Interviewer: The target is the bacterial co-chaperonin GroES: MRIRPMYDRVVVRRLPVETKTSGGIVIPDKSAGKSTRGEVLAVGPGKLLDDGTTATLAVKTGDQVLFGEYAGTEISLDGDKVLIIKEQDILAVVEEDVEQEKAA

The starting nanobody, numbered sequentially along its chain, is: QVQLQESGGGLVQAGGSLRLSCAASGSISGDGEMTWYRQAPGKQREWVATMITPDLMFYASSVEGRFTLSRDNAKNTVYLQMNSLKPEDTAVYYCNLLDKNREYWGQGTQVTVSS

Computed backbone of the complex, before any changes:
């Protein structure tokens, strides 16, 4: 089975909240709510504009993205979940510290 | 405690095939998300494919149609079948498990595709 998002929607899997402590102790995150960081698994064909053209999405598969705790809609498949978010509700793309962006 | 072990890397000529394995020791309860990443020298780590469930899988556009995920539940192993390999596929391949908000990484296996 495949999920193909429509229009300007993006399929995202939530990534865990990254915690770092001396000694490697994992901080319990139950009170922190859902993670606000995810990885893009699929992107829609783009937003349909009033003139009939399609605006391509700014995010691509494999991007790590930030979003609000309540953004999007979770789709549950027997205990595992993916999140479907409109592009406009994605706050940022997380970029690694690598110089190859200048070469593109 | 879960540990991941990749295997199946090696040297292959362009157009060839390899099958990578990611074996988990410990409980992976069938609900963990398995992801393959790859990293070539001097480049950012690149997402390759994710298995959310055995019936729900996603692939990067650069590998779709050539790479296939599968799982052997009896062995707690996820496979990445890589066909029609290109020199651009040369990288260290890492498997990643996200299980109950815990993320685990393998140590990587080298795949080298010669032209």
């Amino acid at each position: 089975m495949r999920i193909r998002p429509m229009y300007d929607r993006v399929v995202v899997r939530r990534l865990p909240v990254e915690t770092k402590t001396s000694g490697g102790i994992v901080i319990p995150d139950k009170s922190a709510g859902k993670s606000t960081r995810g990885e893009v698994l699929a992107v829609g064909p783009g937003k349909l504009l009033d003139d009939g053209t399609t605006a391509t999405l700014a995010v691509k598969t494999g991007d790590q993205v930030l979003f609000g705790e309540y953004a999007g809609t979770e789709i549950s498949l027997d205990g595992d979940k993916v999140l479907i978010i409109k592009e406009q509700d994605i706050l940022a793309v997380v970029e690694e510290d690598v110089e190859q962006e200048k070469a593109a | 405690q879960v540990q991941l072990q990749e295997s199946g890397g090696g040297l292959v000529q362009a157009g060839g095939s390899l099958r990578l394995s990611c074996a988990a020791s410990g409980s992976i309860s069938g609900d963990g998300e398995m992801t393959w990443y790859r990293q070539a020298p001097g480049k950012q780590r690149e997402w390759v494919a994710t298995m959310i469930t055995p019936d729900l899988m996603f692939y990067a556009s650069s590998v779709e149609g050539r790479f296939t995920l599968s799982r052997d539940n009896a062995k707690n192993t996820v496979y990445l079948q890589m066909n029609s390999l290109k020199p651009e596929d040369t990288a260290v391949y890492y498997c990643n498990l996200l299980d109950k908000n815990r993320e685990y990484w393998g140590q990587g296996t080298q795949v080298t595709v010669s032209s």

Designer: All structures and binding effects here are computed, not measured.

Interviewer: What does Phe58→Val do in the binder's CDR2?

Designer: Predicted affinity is much lower. Phe58 lies against a hydrophobic patch formed by the target's Ile3, Val11, Leu41 and Ala42, and the mutant cannot be placed reliably. Valine is probably too short to cover that patch.

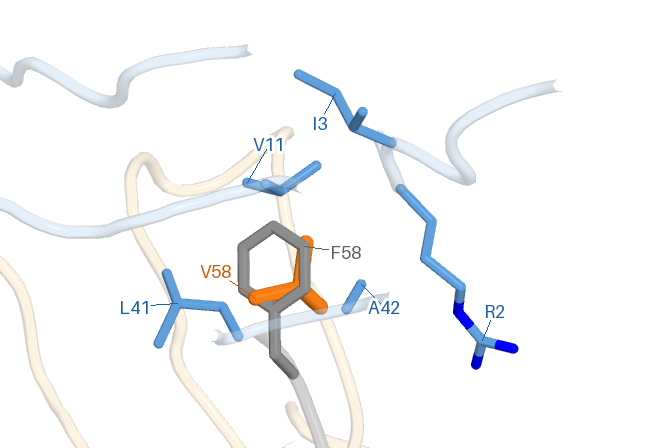
Phe58→Val near target Ile3, Val11, Leu41 and Ala42, with the old side chain gray, the new one orange and target residues blue. The close-ups each come from a single predicted structure, whose polar contacts are dashed; the text counts only contacts that most of the models share.

Interviewer: And Glu103→Gln, in CDR3?

Designer: It is predicted to boost binding, and it carries forward. Both side chains rest on the target's Pro16, so the contacts don't explain the gain. A neutral amide may be more comfortable beside a nonpolar ring and the target's nearby Glu18.

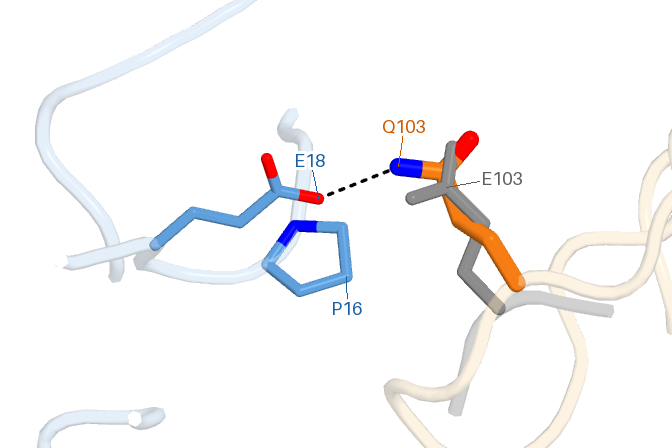
Glu103→Gln with target Pro16 and Glu18.

Interviewer: Building on that, what about Thr35→Tyr/Thr50→Val/Asn101→Ile?

Designer: The calculation strongly disfavors it. Thr35 in CDR1 hydrogen-bonds to the target's Arg13, Thr50 in CDR2 sits against Arg13 and Leu41, and Asn101 in CDR3 meets Pro16. No dependable complex emerges for the mutant. Tyrosine could crowd Arg13, but the three effects can't be separated.

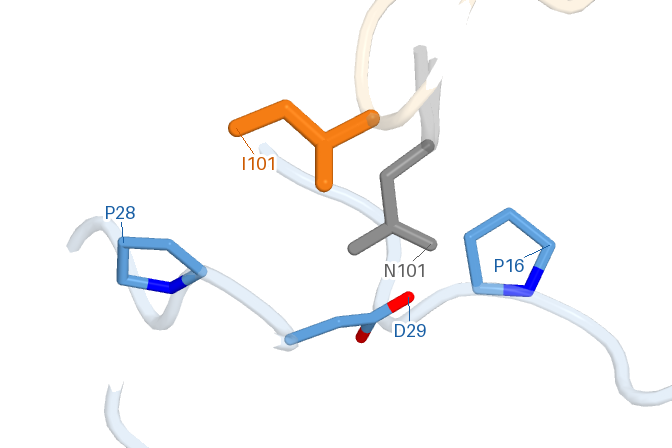
Asn101→Ile with target Pro16, Pro28 and Asp29.

Interviewer: How does Leu98→Gly in CDR3 fare?

Designer: Predicted binding is far weaker. Leu98 presses on the target's Pro16, and with glycine the binding position becomes uncertain. Removing the side chain presumably sacrifices that hydrophobic contact and may loosen the loop.

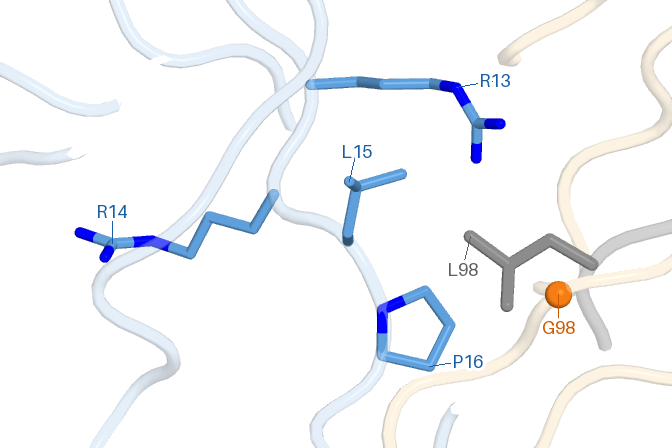
Leu98→Gly with target Arg13, Arg14, Leu15 and Pro16.

Interviewer: What about Gly30→Ser in CDR1?

Designer: Predicted affinity is essentially unchanged, so glycine stays. Neither residue keeps in contact with the target, which probably leaves the added hydroxyl without a partner there.

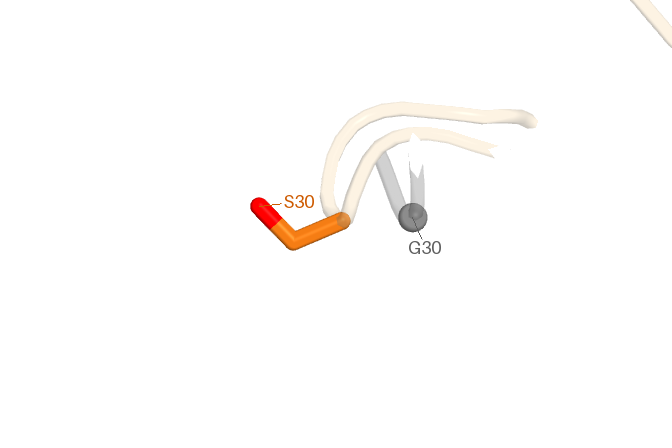
Gly30→Ser, with no target residue close enough to draw.

Interviewer: What happens with Ile52→Glu/Leu56→Met/Asn101→Pro?

Designer: It is predicted to destabilize the complex severely. In CDR2, Ile52 contacts the target's Arg13, Leu41, Asp80 and Val82, and Leu56 contacts Ile3 and Leu77. CDR3's Asn101 meets Pro16. The mutant has no convincing placement. Glutamate would bring negative charge among hydrophobic groups and close to Asp80, while proline could distort CDR3, though neither is tested alone.

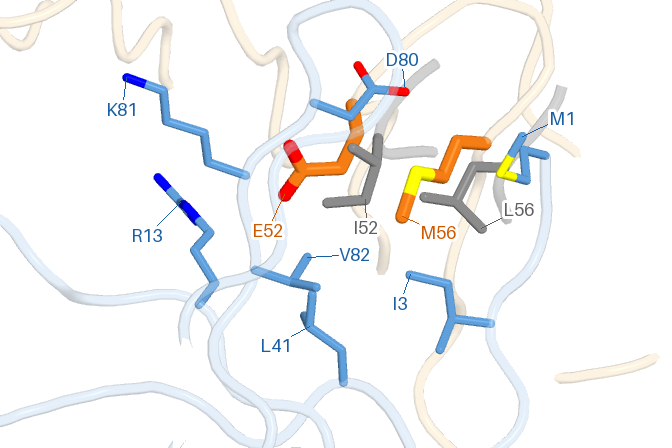
Ile52→Glu/Leu56→Met with target Ile3, Arg13, Leu41, Asp80 and Val82.

Interviewer: And Thr35→Lys?

Designer: Predicted affinity is much lower. Threonine hydrogen-bonds to the target's Arg13, whereas the lysine mutant finds no clear fit. Lysine is longer, cannot accept a hydrogen bond when charged, and would probably repel the arginine.

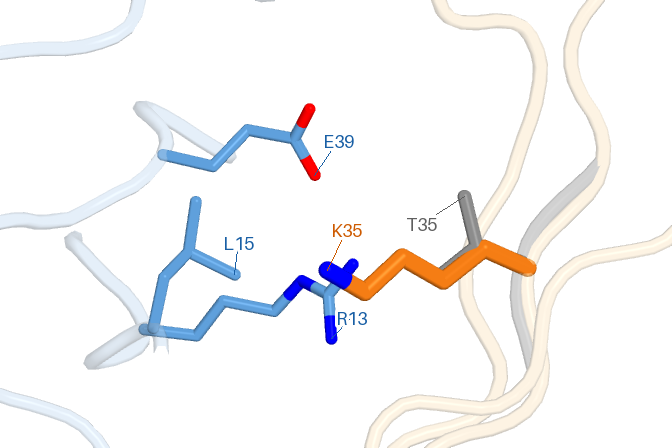
Thr35→Lys overlaid on the earlier pose, with target Arg13, Leu15 and Glu39.

Interviewer: What does Asn96→Asp do at the base of CDR3?

Designer: It is predicted to diminish binding. Both residues only graze the target's Arg13, and the new negative charge forms no salt bridge with it. The contacts leave the loss unexplained, though partly burying an unpaired charge could be costly.

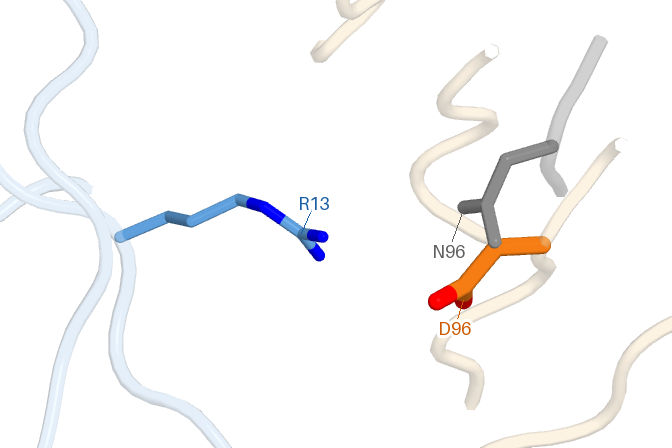
Asn96→Asp with target Arg13.

Interviewer: How about Thr50→Ser/Leu98→Val/Arg102→Lys?

Designer: Predicted binding is weaker. Where Thr50 sits firmly against the target's Arg13 and Leu41, serine only brushes them and Glu39. Val98 keeps leucine's contact with Pro16, and Lys102 in CDR3 just reaches that proline, where arginine has no lasting contact. Losing threonine's methyl group may loosen the fit, but the other substitutions could contribute.

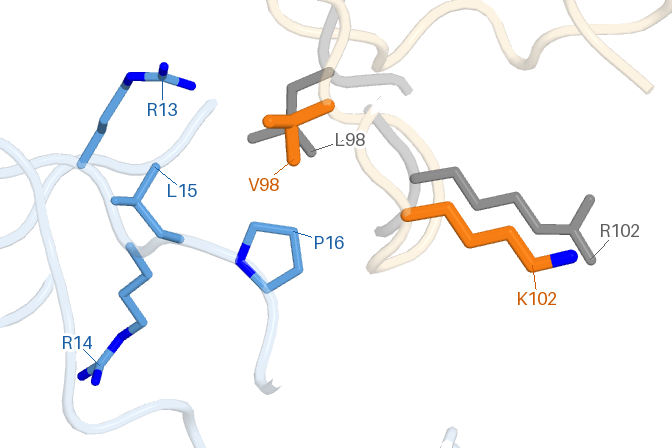
Leu98→Val/Arg102→Lys with target Arg13, Arg14, Leu15 and Pro16.

Interviewer: And Glu33→Asp/Gln103→His?

Designer: This pair is heavily disfavored by the calculation. Glu33 in CDR1 forms a salt bridge with the target's Arg13 while lying near the like-charged Asp80, and Gln103 rests on Pro16. The mutant's arrangement is unresolved. Shorter aspartate might reach Arg13 poorly while keeping the repulsion, or histidine's ring might fit badly.

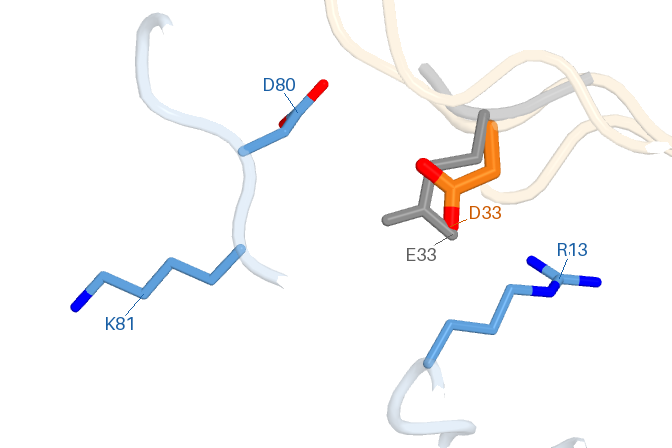
Glu33→Asp overlaid on the earlier pose, with target Arg13, Asp80 and Lys81.

Interviewer: What comes of Phe58→Trp/Leu98→His?

Designer: Predicted affinity is far lower. The pair alters two hydrophobic contacts, Phe58 on the patch around the target's Val11 and Leu98 on Pro16, and yields no trustworthy structure of the complex. Tryptophan may be too bulky, histidine too polar, or both.

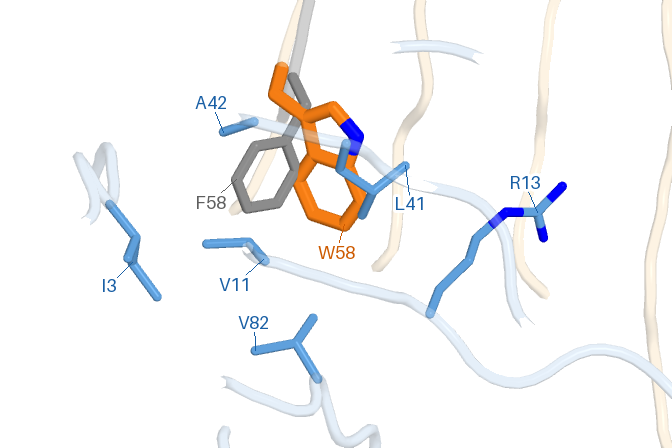
Phe58→Trp overlaid on the earlier pose, with target Ile3, Val11, Leu41 and Ala42.

Interviewer: What about Thr35→Arg?

Designer: It is predicted to diminish binding sharply. Threonine's hydrogen-bond partner, the target's Arg13, would face another arginine, and the mutant doesn't settle into a definite position. Tyrosine, lysine and arginine are all larger than threonine, which suggests limited room, with positive charge a likely extra burden for the latter two.

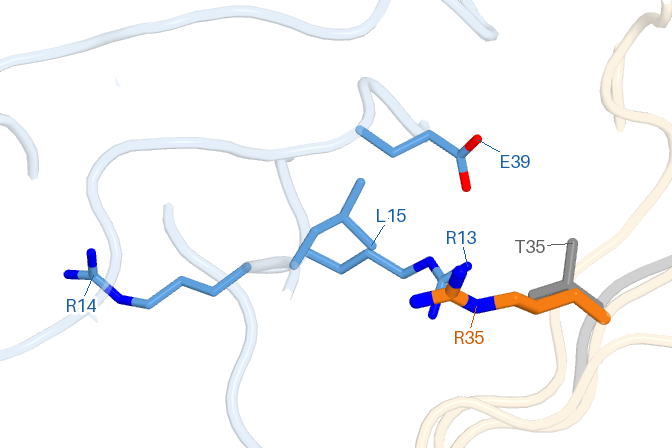
Thr35→Arg overlaid on the earlier pose, with target Arg13, Leu15 and Glu39.

Interviewer: And Thr50→Lys?

Designer: Predicted binding is much weaker. Threonine tucks against the target's Arg13 and Leu41, but lysine gives no reliable docking. A long, positive side chain probably suits neither neighbor.

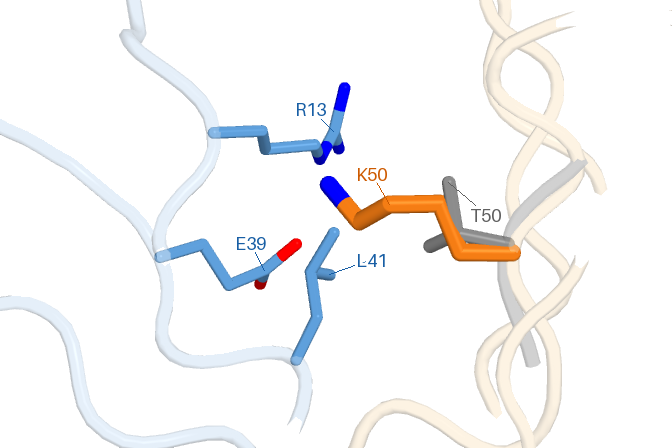
Thr50→Lys overlaid on the earlier pose, with target Arg13, Glu39 and Leu41.

Interviewer: How does Ile28→Val/Asp31→Arg/Asp55→Ser fare?

Designer: Predicted affinity is higher, and this mutant becomes the best design so far. In CDR2, Ser55 keeps the backbone-to-backbone hydrogen bond with the target's Met1 while shedding a negative charge near Asp78, and the binder's Thr53 now leans on Asp78. In CDR1, position 31 only skims the target's Asp80 before and after, and position 28 has no persistent contact. Less repulsion from this acidic loop is a plausible reason, but no single substitution can be credited.

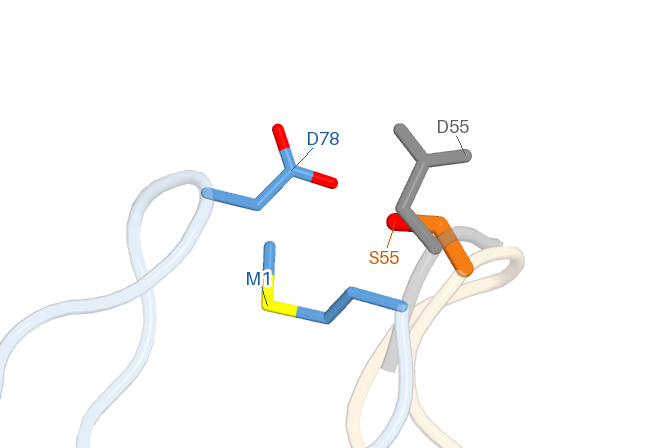
Asp55→Ser with target Met1 and Asp78.

Interviewer: From there, what does Leu56→Ser/Phe58→Leu/Asn101→Lys do?

Designer: The calculation disfavors it by a wide margin. Leu56 covers the target's Met1, Ile3 and Leu77, Phe58 covers the adjoining hydrophobic patch, and Asn101 lightly touches Pro16 and Pro28. The mutant's contacts can't be read with confidence. Shrinking two neighboring nonpolar side chains probably gives up too much packing, although lysine may also matter.

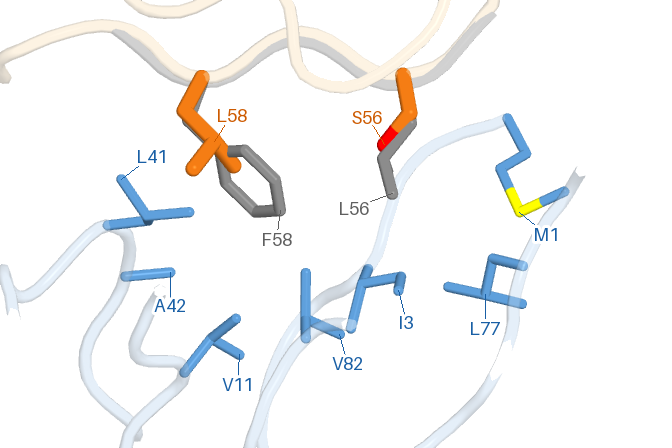
Leu56→Ser/Phe58→Leu overlaid on the earlier pose, with target Met1, Ile3, Val11, Leu41 and Leu77.

Interviewer: And Glu33→Gln/Thr53→Ser?

Designer: The pair is predicted to stabilize the complex, and both substitutions are kept. Gln33 replaces the salt bridge to the target's Arg13 with a hydrogen bond and removes a negative charge near Asp80. In CDR2, Ser53 hydrogen-bonds to Asp80, where threonine rested on Asp78. The binder's Thr50 also regains contact with Arg13. Relieved repulsion and the new bond may together outweigh the lost salt bridge.

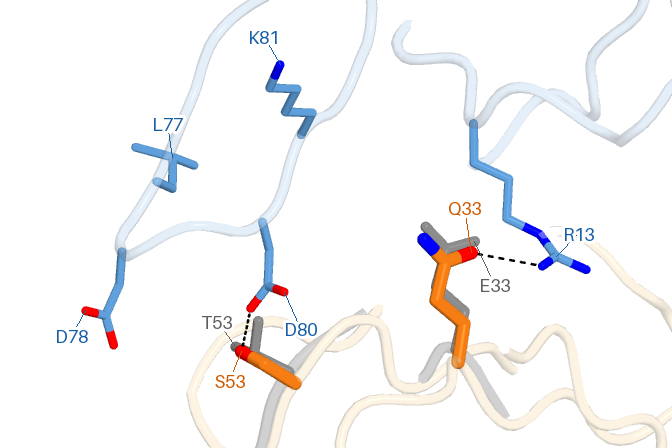
Glu33→Gln/Thr53→Ser with target Arg13, Asp78 and Asp80.

Interviewer: What does Gly30→Ser do in this background?

Designer: Predicted binding is about the same as for the best design so far, which keeps its glycine. Position 30 still makes no regular contact with the target as either residue.

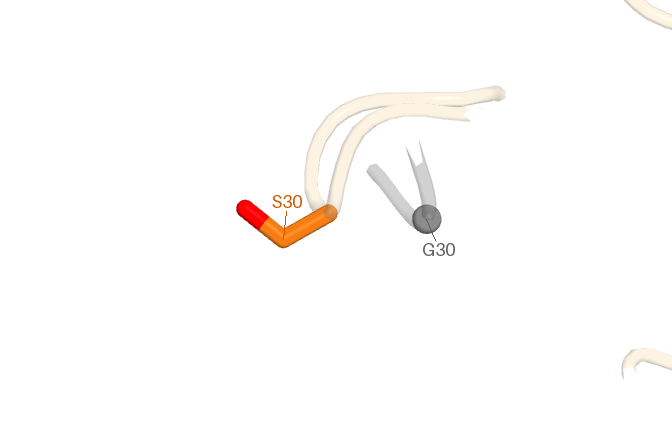
Gly30→Ser, with no target residue within drawing distance.

Interviewer: What about Thr35→Tyr/Ser55→Trp/Gln103→Ile?

Designer: It is predicted to destabilize the complex greatly. Thr35 bonds to the target's Arg13, Ser55 pairs with Met1 through the backbone, and Gln103 lies on Pro16. No credible binding mode appears for the mutant. Crowding at position 35 would fit the earlier results, but tryptophan and isoleucine could share the blame.

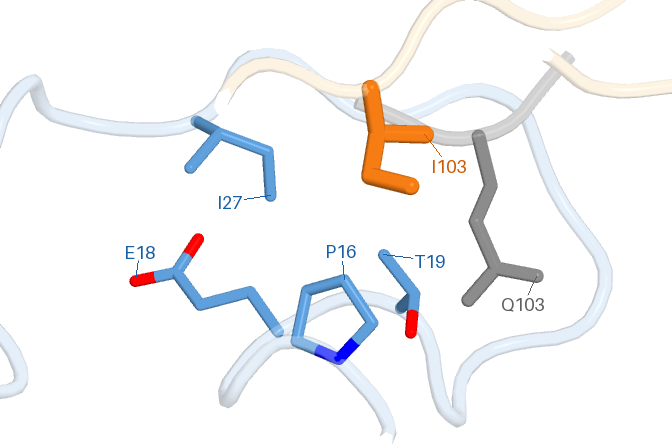
Gln103→Ile with target Pro16, Glu18, Thr19 and Ile27.

Interviewer: Which design comes out best overall?

Designer: The one carrying Ile28→Val/Asp31→Arg/Glu33→Gln/Thr53→Ser/Asp55→Ser/Glu103→Gln. Its predicted binding is far stronger than the starting nanobody's, and its interface is modelled with confidence.

Its sequence is: QVQLQESGGGLVQAGGSLRLSCAASGSVSGRGQMTWYRQAPGKQREWVATMISPSLMFYASSVEGRFTLSRDNAKNTVYLQMNSLKPEDTAVYYCNLLDKNRQYWGQGTQVTVSS

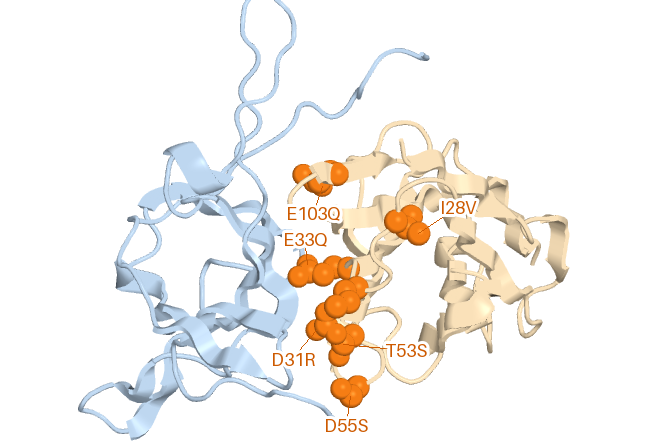
The whole final complex, with the target pale blue, the binder pale orange and side chains that differ from the start as orange spheres.

Interviewer: What does this target want from a binder?

Designer: The predictions favor hydrophobic cover for the target's Ile3, Val11, Leu41 and Ala42, supplied by the binder's Phe58 with Leu56 and Ile52 alongside. The target's Pro16 suits a nonpolar side chain at binder position 98 and neutral glutamine at 103. Around the target's Arg13, they favor compact threonines at 35 and 50 and an uncharged hydrogen-bonding partner, Gln33. Near its Asp78 and Asp80, they favor small neutral residues, with Ser53 bonding to Asp80 and Ser55 to the backbone of Met1, although positions 33, 53 and 55 improve only in combinations.

The framework contributes too, though it is never varied. The binder's Tyr37 hydrogen-bonds to the target's Arg13 and Glu39, Trp47 lies across Glu39, Leu41, Thr61 and Gly62, Gln44 and Arg45 engage Glu96, and Glu64 forms a salt bridge with Arg2.

The predictions argue against long or positive side chains at binder positions 35 and 50, cutting back Phe58 or Leu98, aspartate at 96, and negative charge facing the target's acidic loop.